A helical minibinder against molybdenum cofactor guanylyltransferase

The starting design was an 83-residue minibinder that laid its second and third helices against a helix and neighbouring loops of the target, molybdenum cofactor guanylyltransferase from Alkalihalobacillus.

Target sequence: MVPMKACGVLLAGGESRRFGHDKAFVQYQGSPFYKTIVNELTKHVHKCLIVTKPELMARFESEEHADIIVDDRRFKGMGPLAGLISAMGVINADYYVVVACDMPLVTADLFSKLIQEAKHHPEADAIIPIANGRIQPLCALYKYTCKDSIENELLLGDKRVMAALKQLKVRHVMIEDKDLESFTNVNTIEEYMLIRKGPNQ

Starting design: MTKAKKEAVKLIKEQEDLIEELKSAKKMSKKETQAADDEHIKNMKKLIKIDKKVDDEELEKLVDKAIKLFFDADALIYQWQHQ

Backbone model:
Amino acid sequence: MVPMKACGVLLAGGESRRFGHDKAFVQYQGSPFYKTIVNELTKHVHKCLIVTKPELMARFESEEHADIIVDDRRFKGMGPLAGLISAMGVINADYYVVVACDMPLVTADLFSKLIQEAKHHPEADAIIPIANGRIQPLCALYKYTCKDSIENELLLGDKRVMAALKQLKVRHVMIEDKDLESFTNVNTIEEYMLIRKGPNQ
Amino acid sequence: MTKAKKEAVKLIKEQEDLIEELKSAKKMSKKETQAADDEHIKNMKKLIKIDKKVDDEELEKLVDKAIKLFFDADALIYQWQHQ
């Protein structure tokens, strides 16, 4: 059996937002969101793929452990599932740790926990957290075994993440209080102000 | 020009001036850094209010520019706070 191998997948191809920048490039504590997230991912995965739009590619800095790609031409503009399938077509791995670019507070510890759950549950196609009563499919682990099911949904024109999950053997993980902050979505200035350091930081 | 657009233009100018101050300074005391941060936070609260009122393309473009300037200033303030 090939040793377990994990690939990070940063979904950075979302449409422009009222935020005024594409979310991936928002500065937080001296670093753009995408760099902060990639740095946390690479503590536990050998390689990350940043999935973005062609027009944004030049704005990302490639690194030894992080390459920039665009969607597979068959699924151009078909959202997060297209990004995941595109990553699977570029790097063969057992696990794909997927993170949306609007979660700048994710941690290497969280990713380690997802990888451990995947190892302990060989029957599962995906490990998907539940945080604050909501499933978190865009901060989750997808095994390569998801590929055919997800690709089929996309070929049928269905890009809905929740619909694809119904076709998968999903293992849910309840997120502990200390990790809940990781699932903060930052899509507005108001949300950014909430994560900005307090008076004593 | 509407009231909201005038407020956005003024805010853009204020943030541009703040950025220039932060870039041109050779050193800043903790008190000076805090004063810059207080002004920045005050301006950001104004931007949040304007953003909630956006109802046309021209105002949206002004808010987008202001947001970019906000993050430029925020990064510079962070650097001064952690020198």
């Amino acid at each position: 059996m090939v040793p377990m191998k994990a690939c990070g997948v940063l979904l950075a191809g979302g449409e422009s937002r009222r935020f005024g920048h594409d979310k991936a490039f928002v500065q937080y504590q001296g670093s753009p969101f995408y760099k902060t997230i990639v740095n946390e991912l690479t503590k536990h995965v050998h390689k990350c793929l940043i999935v973005t739009k062609p027009e944004l590619m030049a704005r990302f800095e490639s690194e030894e452990h992080a390459d920039i790609i665009v969607d597979d031409r068959r699924f151009k503009g078909m959202g997060p599932l297209a990004g995941l399938i595109s990553a699977m077509g570029v790097i063969n791995a057992d696990y794909y740790v997927v993170v949306a670019c609007d979660m700048p507070l994710v941690t290497a510890d969280l990713f380690s926990k997802l990888i451990q759950e995947a190892k302990h549950h060989p029957e599962a196609d995906a490990i998907i957290p539940i945080a604050n009563g909501r499933i978190q499919p865009l901060c989750a682990l997808y095994k390569y075994t998801c590929k055919d099911s997800i690709e089929n949904e996309l070929l049928l024109g269905d890009k809905r993440v929740m619909a694809a999950l119904k076709q998968l053997k999903v293992r849910h993980v309840m997120i502990e209080d200390k990790d809940l902050e990781s699932f903060t979505n930052v899509n507005t200035i108001e949300e950014y102000m909430l994560i900005r350091k307090g008076p004593n930081q | 020009m509407t009231k909201a657009k005038k407020e956005a233009v003024k805010l853009i100018k204020e943030q541009e001036d703040l950025i220039e101050e932060l870039k041109s300074a050779k050193k800043m005391s903790k008190k000076e850094t805090q004063a810059a941060d207080d002004e920045h936070i005050k301006n950001m609260k104004k931007l949040i209010k304007i953003d909630k009122k956006v109802d046309d393309e021209e105002l949206e473009k002004l808010v987008d520019k202001a947001i970019k300037l906000f993050f430029d200033a925020d990064a510079l303030i962070y650097q001064w706070q952690h020198q």

From helix 2, the binder's Met44 and Ile48 rested on the target's Ile189 and Met193, while its Asp37, Asp51 and Lys52 formed salt bridges with the target's Arg196, Arg18 and Glu190, respectively. From helix 3, Ile67, Phe70 and Phe71 covered a hydrophobic patch that included the target's Phe19, Val26, Ile189 and Tyr192, with the binder's Asp74, Ala75 and Tyr78 making contact further along. Nothing was measured in a lab: all structures were computed, and each effect was judged from the modelled interface. Every variant was compared with the template, the best design up to that point.

The mutation p.Ala75Pro, in helix 3, gave a variant predicted to bind more weakly. Proline touched the target's Gln27 as alanine had, but the binder's adjacent Asp74 stopped packing against the target's Arg196. Proline can bend a helix and may have shifted its neighbour in this setting. The template stayed unchanged.

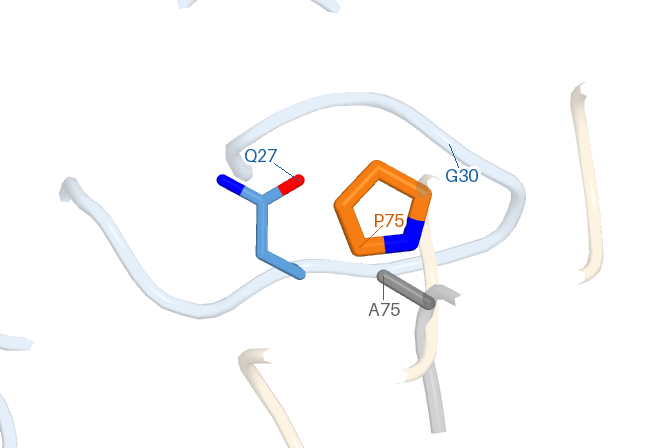
Close-up of p.Ala75Pro with the target's Gln27 and Gly30, with the old side chain in gray, the new one in orange and target residues in blue. Here and below, any dashes link polar atoms that lie close in one sampled model; a bond that most other predictions lack is treated as absent in the text.

With p.Asp64Glu, earlier in helix 3, the design was predicted to bind more tightly. Aspartate had grazed the target's Arg18, whereas the longer glutamate brushed Arg17 and Gly20, and the binder's Glu60 gained a salt bridge to that same Arg17. A small adjustment against this positively charged loop may explain the gain. This variant became the template.

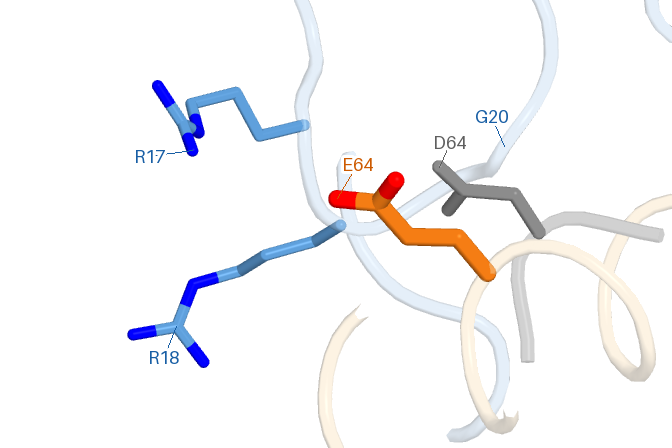
Close-up of p.Asp64Glu with the target's Arg17, Arg18 and Gly20.

In helix 2, p.Ile41Val left predicted binding about the same. Both side chains only skimmed the target's Met193 and Arg196, so the missing methyl group probably mattered little, although the binder's Phe70 lost contact with the target's Tyr192. Ile41 was retained.

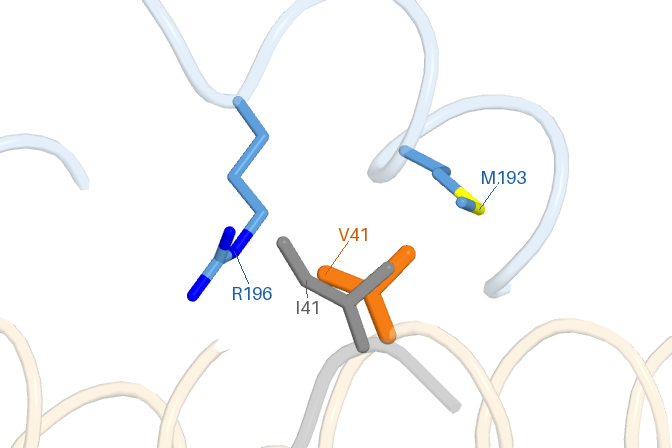
Close-up of p.Ile41Val with the target's Met193 and Arg196.

The p.Phe71Ala variant was predicted to bind far more weakly. In the template, this helix 3 ring lay against the target's Phe19, His21, Val26 and Tyr192; with alanine, the binder could not be placed reliably. A methyl group was presumably too small to fill that hydrophobic site, and the mutation was dropped.

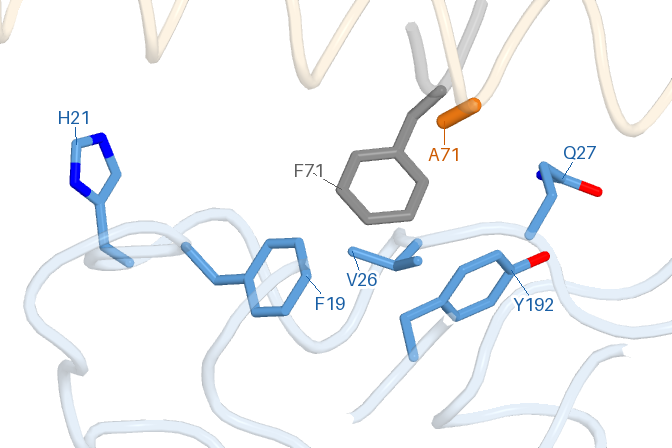
Close-up of p.Phe71Ala with the target's Phe19, His21, Val26, Gln27 and Tyr192.

At the same position, p.Phe71Leu made little difference to predicted binding. Leucine kept the target's Phe19, Val26 and Tyr192 and traded His21 for Ile189. The binder's Ile41 reached the target's Arg196, while its Phe70 came away from Ile189 and Tyr192. Hydrophobic bulk seemed to matter more than aromaticity, but the template kept Phe71.

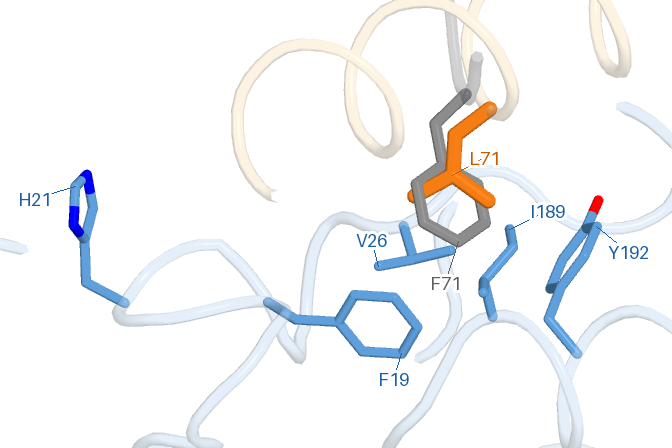
Close-up of p.Phe71Leu with the target's Phe19, His21, Val26, Ile189 and Tyr192.

Near the end of helix 3, p.Tyr78Gln was predicted to bind about as tightly as the template. Tyrosine had lain on the target's Gln29 and Gly30 and hydrogen-bonded to the Gln29 backbone. Glutamine leaned on Gln27 instead, with hydrogen bonds to Tyr192 and the backbone of Gln27, Gln29 and Gly30. These polar contacts apparently just offset the loss of the ring. Tyr78 stayed.

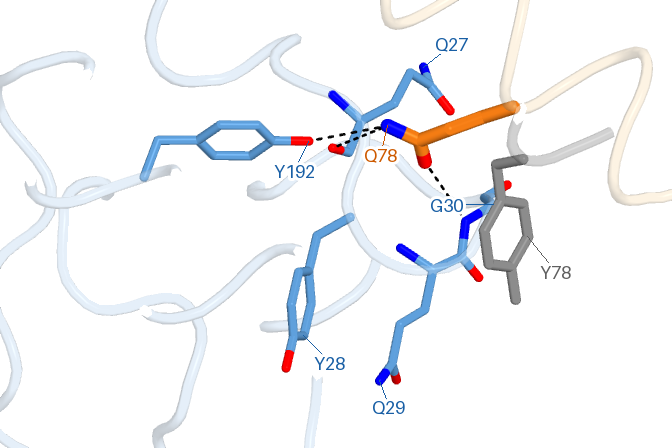
Close-up of p.Tyr78Gln with the target's Gln27, Tyr28, Gln29, Gly30 and Tyr192.

Weaker binding was predicted for p.Ile48Leu in helix 2. Isoleucine had spanned the target's Ile189, Glu190 and Met193, but leucine touched only Glu190, and the salt bridge from the binder's Lys52 to that glutamate disappeared. Since the two side chains are isomers, shape was the likely cause. The mutation was discarded.

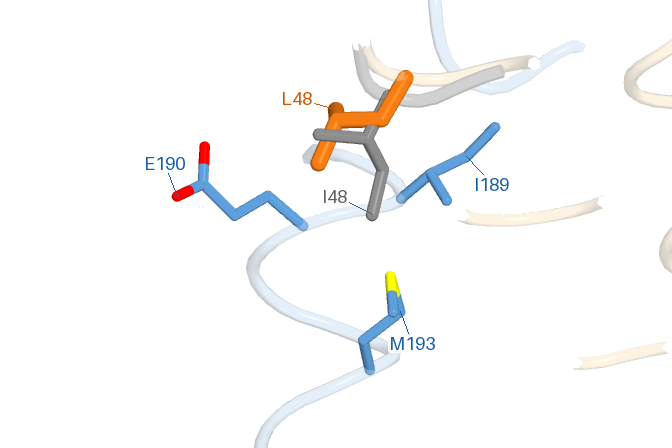
Close-up of p.Ile48Leu with the target's Ile189, Glu190 and Met193.

The helix 3 mutation p.Glu60Phe had no clear effect on predicted binding. The salt bridge to the target's Arg17 gave way to ring packing against it, and the binder's Glu57 took over the charge pairing, which may have compensated. Glu60 remained in the template.

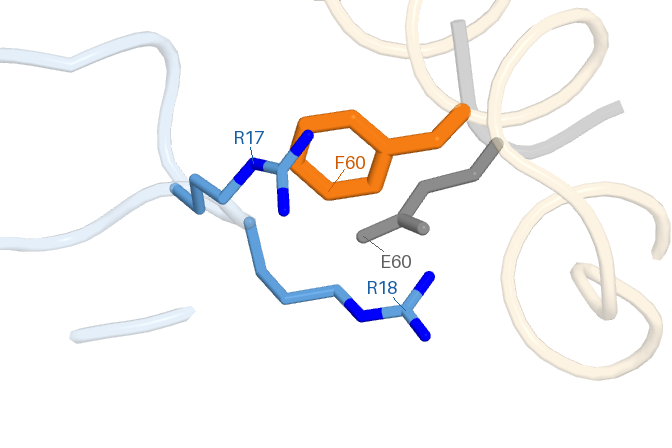
Close-up of p.Glu60Phe with the target's Arg17 and Arg18.

The variant carrying p.Ile48Arg was predicted to bind more weakly. Arginine reached the target's Glu190 and Met193, but lost Ile189 and made no salt bridge. The binder's Lys45 also left the target's Met193, although its Lys68 paired with the target's Asp22. Both replacements of Ile48 had given up the target's Ile189, suggesting that this hydrophobic contact mattered. Isoleucine was kept.

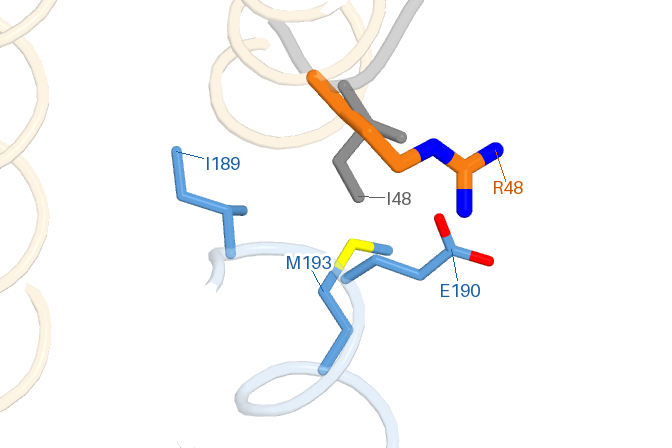
Close-up of p.Ile48Arg with the target's Ile189, Glu190 and Met193.

For p.Asp74Ile in helix 3, the prediction was much weaker binding. Aspartate had nestled against the target's Tyr192 and Arg196, with a hydrogen bond to the first and a salt bridge to the second. Isoleucine can make neither, which probably explains why no dependable binding arrangement emerged. The template was unchanged.

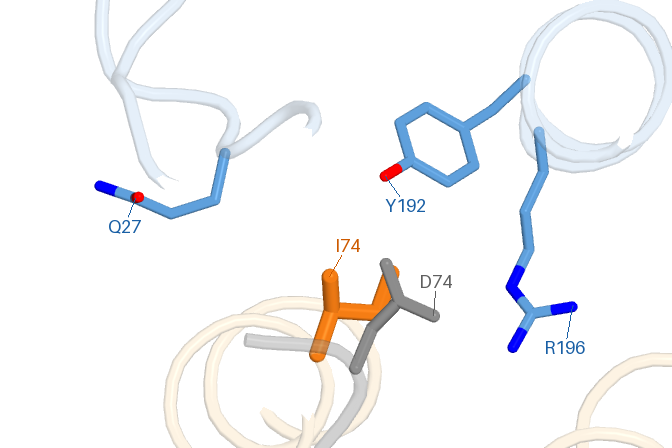
Close-up of p.Asp74Ile with the target's Gln27, Tyr192 and Arg196.

With p.Phe71Glu, the design was predicted to bind far more weakly. The ring's contacts with the target's Phe19, His21, Val26 and Tyr192 gave way to an uncertain placement of the whole binder. Burying a carboxylate among mostly nonpolar side chains was likely costly, and Phe71 stayed.

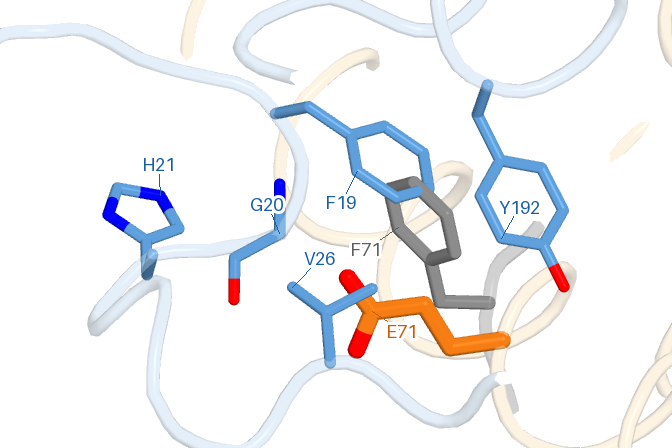
Close-up of p.Phe71Glu with the target's Phe19, Gly20, His21, Val26 and Tyr192.

The helix 2 mutation p.Met44Ala yielded a variant predicted to bind more tightly. Methionine had touched the target's Ile189 and Met193, while alanine touched only Met193. The binder's Phe70 now reached that target methionine as its Lys45 drew away, so the smaller side chain may have made room for the ring. This became the new template.

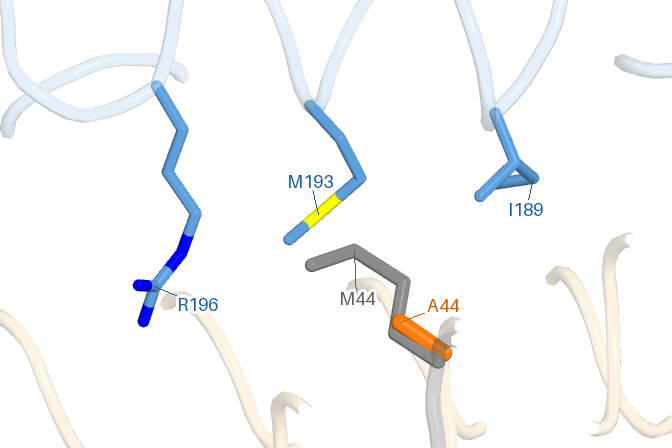
Close-up of p.Met44Ala with the target's Ile189, Met193 and Arg196.

On this template, p.Phe71Leu was predicted to bind neither more tightly nor more weakly. Leucine preserved the ring's contacts with the target's Phe19, Val26 and Ile189 but missed Tyr192, while the binder's Gln81 met the target's Pro199. Leucine again appeared an adequate filler, but was not carried forward.

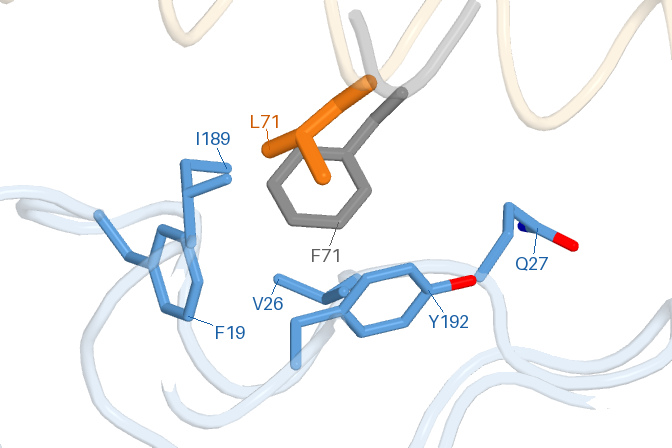
Close-up of p.Phe71Leu with the target's Phe19, Val26, Gln27, Ile189 and Tyr192.

Together, p.Val54Ala in a loop and p.Phe70Asp in helix 3 were predicted to make the design bind much more weakly. Neither residue at position 54 made lasting contact with the target. Phe70 had covered the target's Ile189, Tyr192 and Met193, of which aspartate kept only Ile189. Replacing the ring with a charge was a plausible cause, though the mutations were not tested separately. Both were dropped.

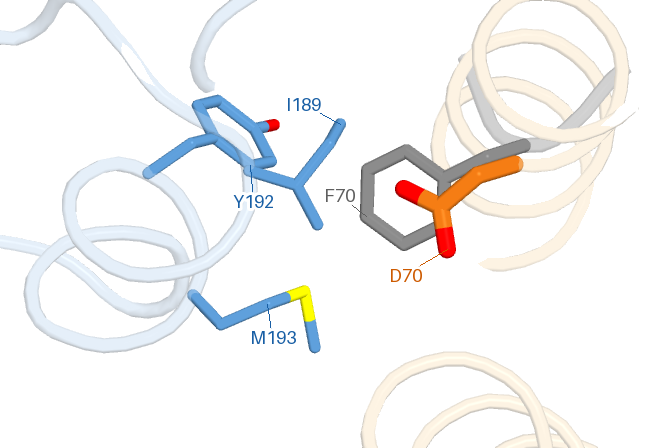
Close-up of p.Phe70Asp with the target's Ile189, Tyr192 and Met193.

The helix 3 pair p.Phe70Leu and p.Asp74Arg gave a variant predicted to bind far more weakly. It had no trustworthy docked position, where Phe70 had covered the target's Ile189, Tyr192 and Met193 and Asp74 had engaged Tyr192 and Arg196. An arginine facing the target's Arg196 could be repelled, but leucine's share of the loss could not be separated. Neither was kept.

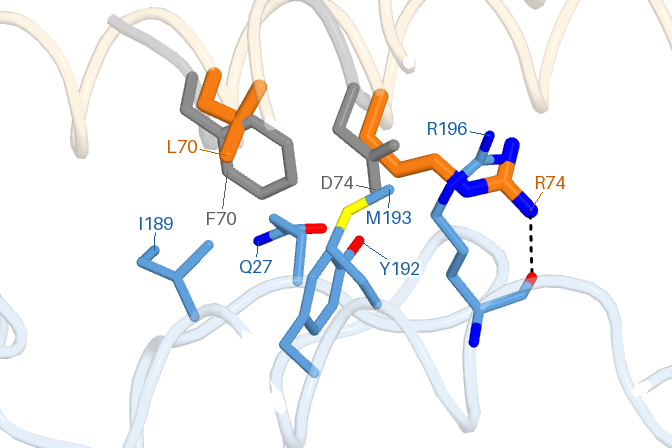
Close-up of p.Phe70Leu and p.Asp74Arg with the target's Gln27, Ile189, Tyr192, Met193 and Arg196.

Introducing p.Ala44Pro led to a prediction of much weaker binding. Alanine had sat against the target's Met193, whereas the proline variant could not be positioned with confidence. Proline lacks a backbone amide hydrogen and may have distorted helix 2 at the interface. Ala44 remained.

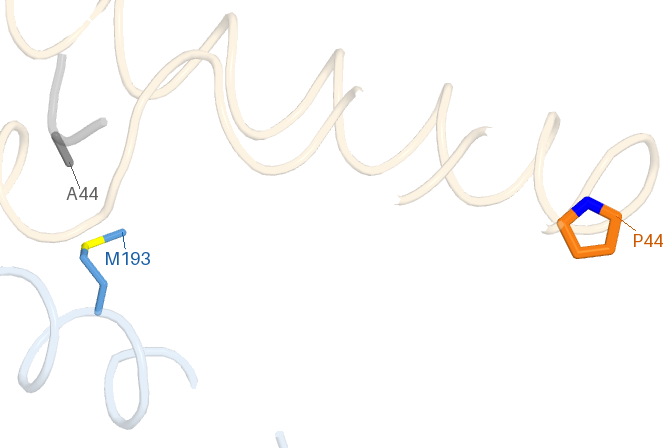
Close-up of p.Ala44Pro with the target's Met193, with the variant laid onto the earlier design's pose.

The combination of p.Glu21Lys in helix 1 and p.Ala75Pro in helix 3 was predicted to bind more tightly. The binder's position 21 had no persistent target contact before or after, and proline, like alanine, touched the target's Gln27. Elsewhere, the binder's Ile41 settled onto the target's Met193, and its Lys68 gained packing and a backbone hydrogen bond with the target's His21. The proline alone had been unfavourable in the starting design, so its partner mutation or the changed template may have made the difference; the contacts did not reveal which. Both mutations were kept.

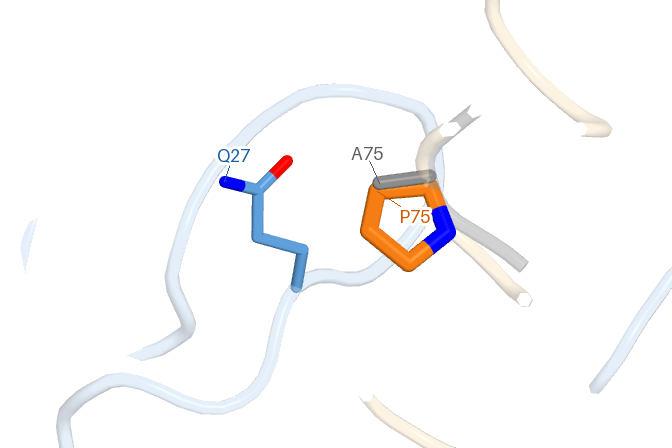
Close-up of p.Ala75Pro with the target's Gln27.

This was the best design overall, carrying p.Glu21Lys, p.Met44Ala, p.Asp64Glu and p.Ala75Pro. It had a confidently modelled interface and was predicted to bind far more tightly than the starting design.

Final design: MTKAKKEAVKLIKEQEDLIEKLKSAKKMSKKETQAADDEHIKNAKKLIKIDKKVDDEELEKLVEKAIKLFFDADPLIYQWQHQ

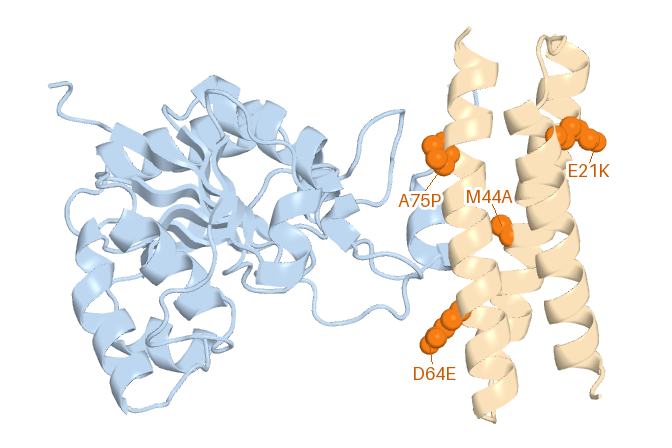
The whole final complex, with the target in pale blue, the binder in pale orange and the side chains that differ from the start as orange spheres.

For this target, the predictions favoured an interface carried by binder positions 48, 71 and 74, probably together with 70. Position 71 called for a bulky hydrophobe, phenylalanine or leucine, against the target's Phe19 and Val26. Position 74 did best as aspartate facing the target's Tyr192 and Arg196, and position 48 as isoleucine reaching its Ile189. Phenylalanine looked preferable at 70, though it was only replaced in paired mutations. Around this core, the predictions preferred a small alanine at 44 and glutamate at 64, and tolerated the alternatives tried at 41, 60 and 78. They argued against alanine or glutamate at 71, isoleucine and probably arginine at 74, leucine or arginine at 48, and proline at 44, while the value of proline at 75 depended on the rest of the sequence.